A phenylalanine set in a helix, between a pair of arginines and a leucine, is the most distinctive residue of this site. The target is a YprB ribonuclease H-like domain-containing protein from Nitrospirota, possibly one domain of it, and the binder is a helical minibinder of 74 residues. All structures and effects described here come from computational predictions assessed at the interface, and none has been measured.

Target sequence: MIESSFCFLPGVGPRSEPRLWEDGITTWAAFLARDSIQGIGRTRKALYNDSLSQAQDHRAIEDARYFGAALHQRDHWRLYDWLRSRALYLDIETDSFGQITVVGLYGRGQFTALVRGESLDRRRLFDEFLHYDLLVTFCGGTFDLPKLLASYPSLPLDHPHIDLCFLGKRLGYRGGLKSH

Starting binder: MSKKDLRRKIEELLDTDELVQQLKSVFEAMSKATSDEELKEVYARYRKVTRELRRKYNSEEVELIEEVVKESLK

Predicted structure:
Amino acid sequence: MIESSFCFLPGVGPRSEPRLWEDGITTWAAFLARDSIQGIGRTRKALYNDSLSQAQDHRAIEDARYFGAALHQRDHWRLYDWLRSRALYLDIETDSFGQITVVGLYGRGQFTALVRGESLDRRRLFDEFLHYDLLVTFCGGTFDLPKLLASYPSLPLDHPHIDLCFLGKRLGYRGGLKSH
Amino acid sequence: MSKKDLRRKIEELLDTDELVQQLKSVFEAMSKATSDEELKEVYARYRKVTRELRRKYNSEEVELIEEVVKESLK
């Protein structure tokens, strides 16, 4: 899935990416194997080759954070097939003053509830987040993650993040199997 | 190679591999960290060292290296 993505290359958007796929360029390796590609000048091809070679290197060492930084937030769903076994699903509860009362965590088949005044503390959260490569939330980009970072500034939160609130947004099909 | 053989090979790295020794130093610093600033710094070091380990070792090896290093600190 991620190896078929070109959306992180400057100038490759929702119309250009499907056209690459239609032309049989469905992987980074296929892109790199071609000396020239219709619609891409020699200078751009060279820059894209460098970017894709760098992406291949980071994928080979399973550097999820590289892709979290390289992709726009709306495209982090492209990482799910690769990272699903190392995903941490999270949700928080807050009191009427906006302070965190519970952190619910699900990962590797195990549910954990960390409760304020009992099991919720900075070190426990740090340890829970340290060993995952992907965060999954429901509207967490605007609520849960900002609240967690404000309360726990040392928490490792540089993971790629799938916010399920935004996956439901309808994207019009833009020329994948059909040219305009 | 069996998992026992792989683990024995990995245990030898504690004394012979500079990156594995750096990982041990990171976990030692992590266990001592008490402030947000210290945790942020040790996390950055952890990310840097594990990235280099993954250039040298495959995913199964890296996971076992982390386990062996953690056990060596108990």

The phenylalanine is target F126, flanked by R122, R123 and L130. The starting binder meets this area with its second and third helices and the loop between them. Every swap below is in the binder.

## Positions 43 and 54

After Y43->K/R54->M, the binder is predicted to bind far more loosely, and no reliable pose emerges. In the starting design, Y43 on the third helix lies against target F126, L130 and P156 and hydrogen-bonds to R65 and D158. Binder R54, further along, rests on target I61. Lysine cannot reproduce a broad ring with a polar tip, a plausible cause, although the paired swaps cannot be separated. Both are dropped.

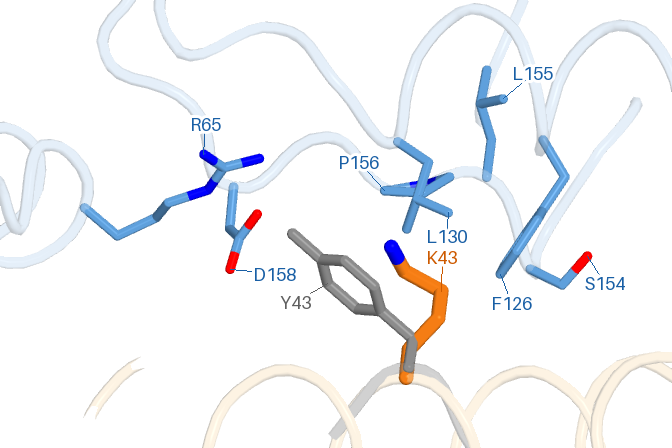
Y43->K is laid onto the earlier pose near target R65, F126, L130 and D158, with the old side chain gray, the new one orange and target residues blue. Here and below, any dashes link polar atoms that lie close in one sampled model; a bond that most other predictions lack is treated as absent in the text.

## Position 40

With K40->T, predicted affinity holds steady. The lysine, on the third helix, leans on target S154, whereas the shorter threonine only grazes it. That contact appears to contribute little, and K40 stays.

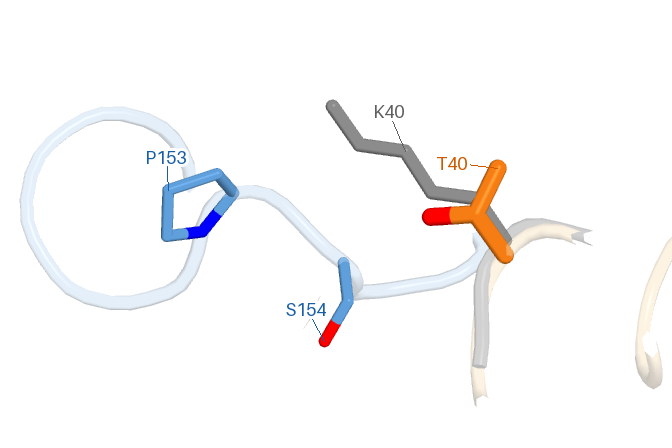
K40->T is shown beside target P153 and S154.

## Positions 34 and 39

Relative to the best design so far, T34->D/L39->F makes the predicted interaction stronger. On the third helix, L39 contacts target R122, F126 and S154, while F39 trades S154 for R123. An aromatic ring may suit this spot because it can lie against both another ring and the flat faces of arginines. Loop residue 34 keeps its backbone hydrogen bond to target R122, and aspartate may complement the nearby positive charge. Neither swap can be credited alone, and both are carried forward.

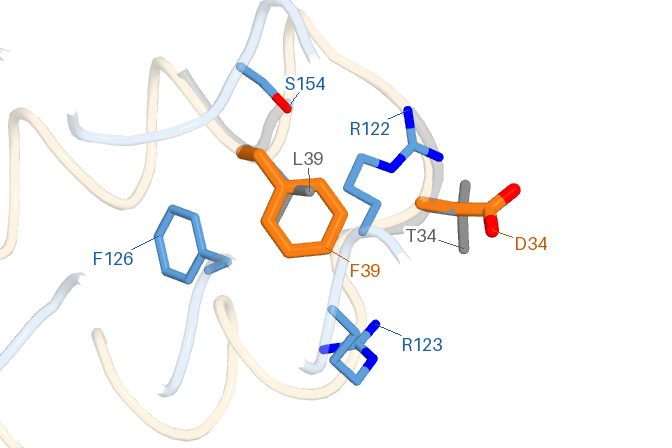
T34->D/L39->F is shown with target R122, R123, F126 and S154.

## Position 30

After M30->V, the binder is predicted to bind tighter. Valine, on the second helix, retains methionine's backbone hydrogen bond to target R123 and its contact with F126, but no longer reaches L130. Elsewhere, binder F27 now meets target H131, binder V42 meets F126, and binder R54 hydrogen-bonds to the backbone of E62. The smaller side chain may let its neighbours settle closer. V30 is kept.

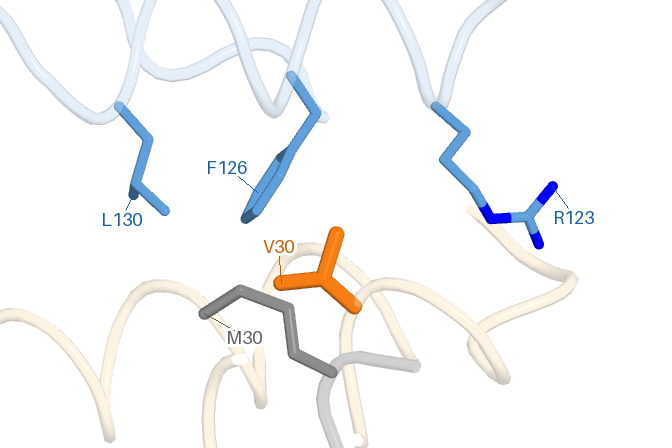
M30->V is shown with target R123, F126 and L130.

## Position 51

The swap R51->L leaves computed affinity about where it was. Leucine preserves this third-helix position's contact with target I61 and also touches D63, while the hydrogen bonds from binder D34 to R122 and binder R54 to E62 disappear. A positive charge seems unnecessary here, but leucine offers no net gain, so R51 remains.

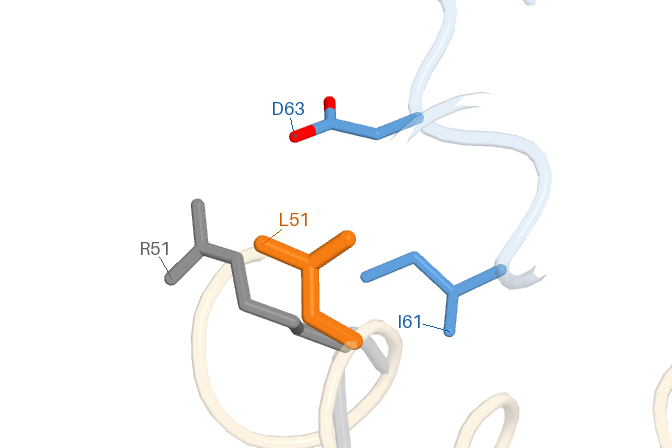
R51->L is shown beside target I61 and D63.

## Positions 63 and 67

Compared with the best design so far, E63->Q/E67->R makes the modelled interaction neither stronger nor weaker. Both sit on the fourth helix. Residue 63 only brushes target R86 before and after, and residue 67 has no lasting partner in either form, which probably explains why their charges matter so little. The pair is set aside.

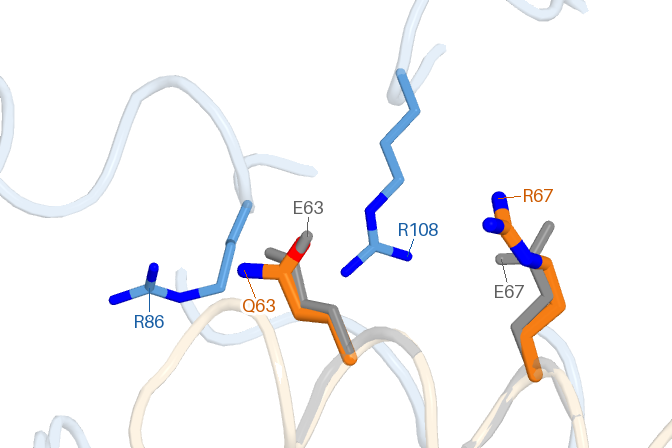
E63->Q/E67->R is shown with target R86 and R108.

## Position 18

After E18->P, the binder is expected to bind as before. Neither residue makes sustained contact with the target from this spot on the second helix. Proline often disturbs helices, but any such effect does not register at the interface. E18 is retained.

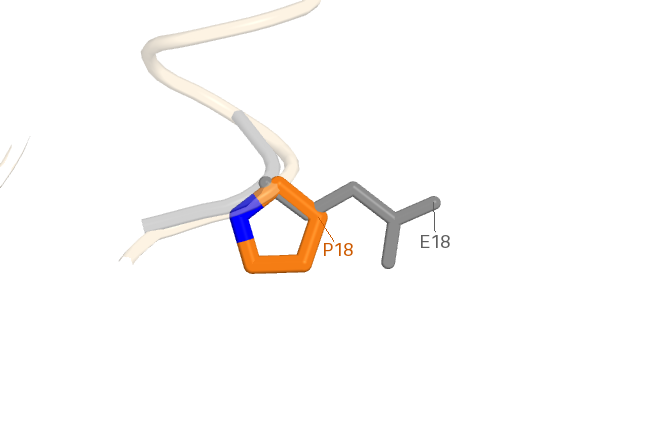
E18->P is shown with no target residue close enough to draw.

## Positions 34 and 63

With D34->A/E63->Y, predicted affinity falls. Alanine maintains the loop's backbone hydrogen bond to target R122, and tyrosine moves from glutamate's glancing contact with R86 to rest on target R108. Binder R51 gains a salt bridge to target D63, but binder K70 loses its bridge to D127 and binder R54 its hydrogen bond to E62. Removing negative charge near the target's arginines could be responsible, as could the bulky tyrosine. Neither swap is adopted.

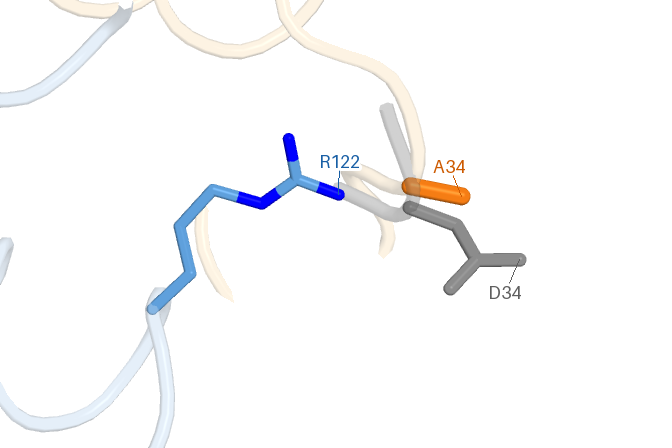
D34->A is shown beside target R122.

## Position 70

Against the best design so far, K70->S leaves the predicted interaction essentially unchanged. The lysine reaches from the fourth helix to form a salt bridge with target D127, and both touches and hydrogen-bonds to H131. Serine keeps none of this. Such exposed polar contacts may be worth little because water competes for them. K70 stays.

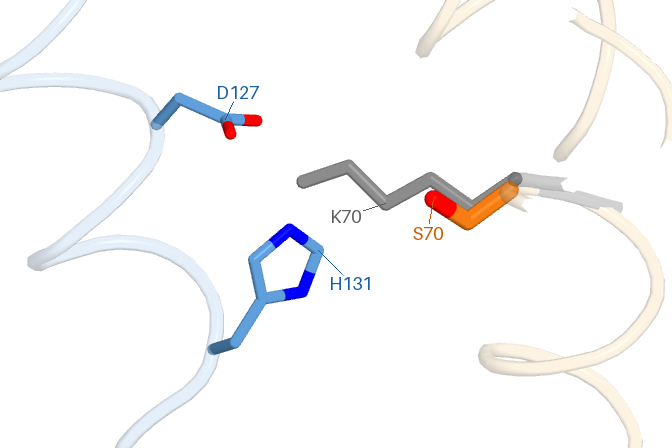
K70->S is shown with target D127 and H131.

## Position 64

After L64->E, the binder is expected to bind about as well. Neither side chain engages the target from this fourth-helix position. The hydrogen bond from binder R54 to target E62 vanishes, again without evident cost. The swap is not kept.

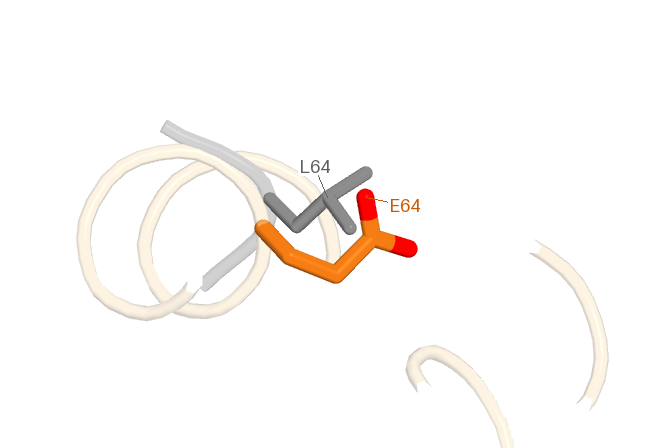
L64->E is shown with no target residue within drawing range.

## Position 27

When F27->Y is introduced, computed affinity stays level. Phenylalanine on the second helix lies against target L130 and H131, and tyrosine holds on to H131 alone. Binder R47 also loses a salt bridge to target D158. The site apparently accepts either ring, and F27 remains.

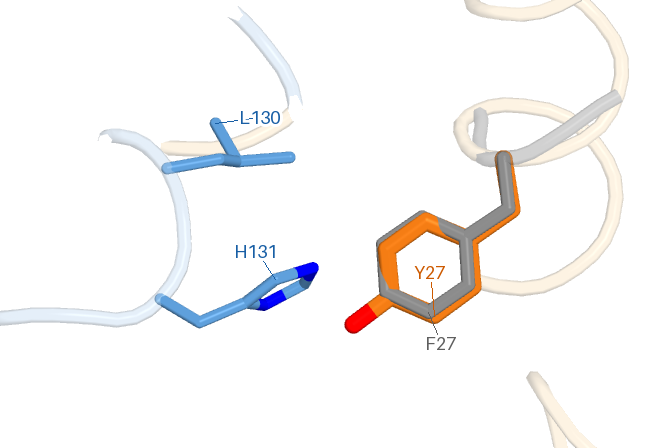
F27->Y is shown beside target L130 and H131.

## Positions 36 and 40

Relative to the best design so far, D36->P/K40->R makes the predicted interaction much weaker, leaving no dependable pose. D36, early in the third helix, forms a salt bridge with target R122, hydrogen-bonds to S154 and nestles against P153. Proline offers neither the charge nor that side-chain hydrogen bond. Since position 40 tolerates threonine, losing D36 is the likelier cause, though a larger arginine beside S154 could also interfere. Both swaps are discarded.

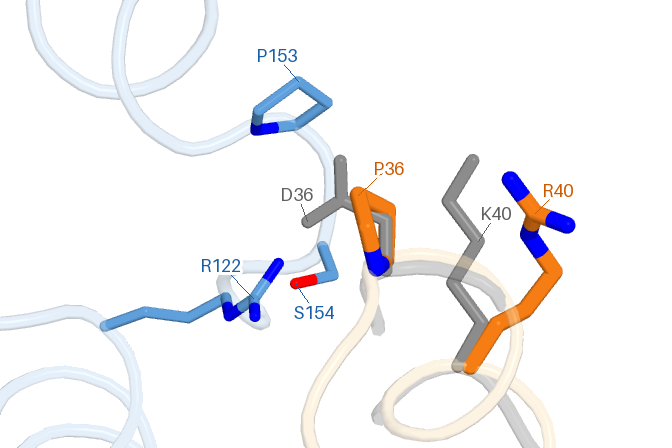
D36->P/K40->R is laid onto the earlier pose beside target R122, P153 and S154.

## Position 35

After S35->W, the binder is predicted to bind more loosely. Both residues only skim target R122 from the loop, so the large ring adds no useful contact. Its neighbour D36, however, loses touch with target P153, suggesting that the bulk unsettles the loop. S35 stays.

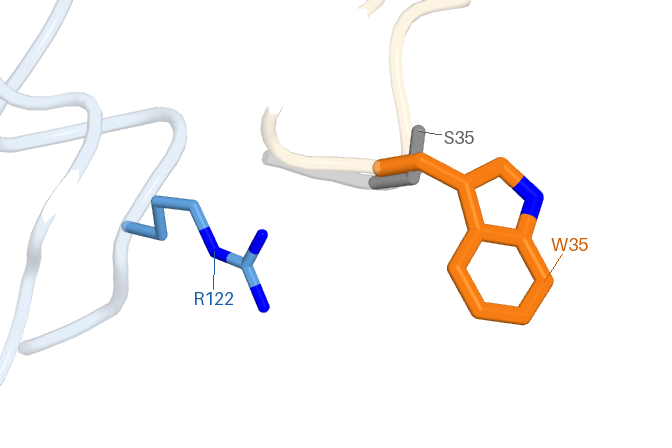
S35->W is shown beside target R122.

## Positions 28 and 66

With E28->L/E66->I, modelled affinity is about the same. Residue 28, on the second helix, has no stable target contact either way. On the fourth helix, isoleucine gives up glutamate's hydrogen bond to target H131. Binder K70 loses its salt bridge to D127, while binder R54 swaps a backbone hydrogen bond for a salt bridge with target E62, and binder E63 pairs with R108. These peripheral contacts seem interchangeable, and the variant is not adopted.

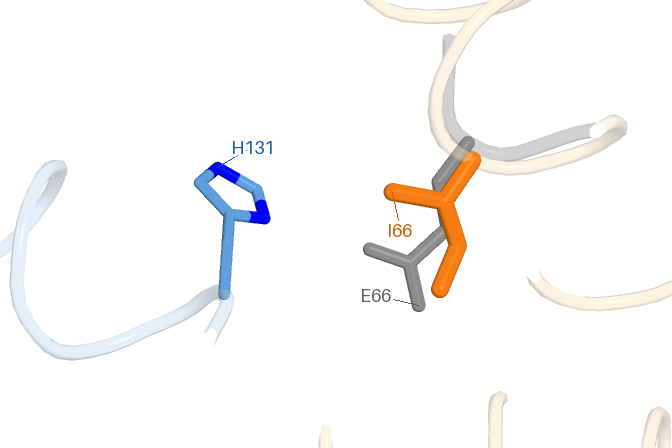
E66->I is shown beside target H131.

## Position 43

Compared with the best design so far, Y43->R makes the predicted interaction far weaker. Arginine still touches target F126 and P156, but loses tyrosine's packing on L130 and D158 and its hydrogen bonds to R65 and D158. Binder D36, K40 and K70 also shed contacts with target P153, S154 and H131, respectively. As with lysine earlier, a flexible, positive side chain seems ill suited to a largely nonpolar patch beside R65. Y43 is retained.

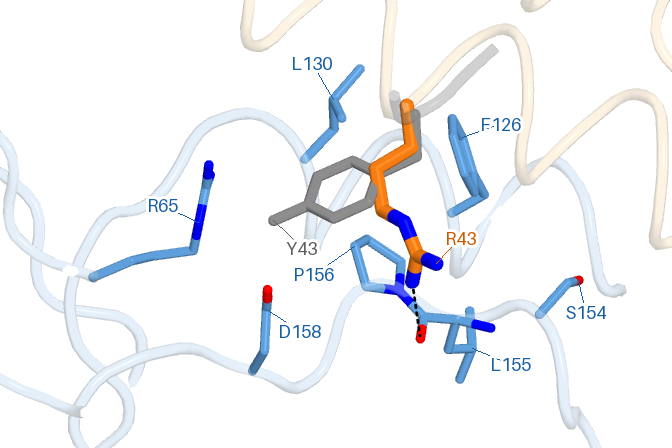
Y43->R is shown with target R65, F126, L130, P156 and D158.

## What the target asks of a binder

The best design overall carries M30->V/T34->D/L39->F. It has a confidently modelled interface and is predicted to bind far more strongly than the starting design.

Final binder: MSKKDLRRKIEELLDTDELVQQLKSVFEAVSKADSDEEFKEVYARYRKVTRELRRKYNSEEVELIEEVVKESLK

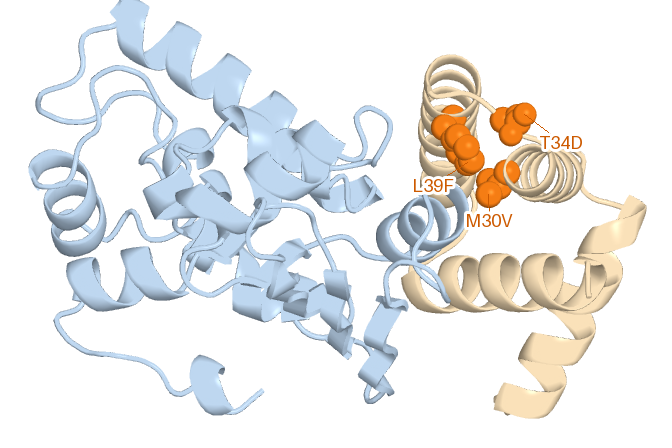
The final complex shows the target in pale blue and the binder in pale orange, with side chains that differ from the start as orange spheres.

The predictions favor a snug, nonpolar cover over target F126. Tyrosine at binder position 43 has the clearest support, combining a ring for F126, L130 and P156 with a hydroxyl suited to R65 and D158. Compact valine is preferred to methionine at 30, and phenylalanine at 39 is favored together with aspartate at 34. Aspartate at 36, bridging target R122 and S154, looks worth preserving, although it is never changed alone.

The predictions argue against a positive side chain at binder position 43, a bulky one at 35, and the pairs D36->P/K40->R and D34->A/E63->Y. Binder positions 18, 27, 28, 40, 51, 64, 66, 67 and 70 each tolerate a swap without predicted gain, so the surface around target F126 and R122 appears to deserve more attention than the polar rim.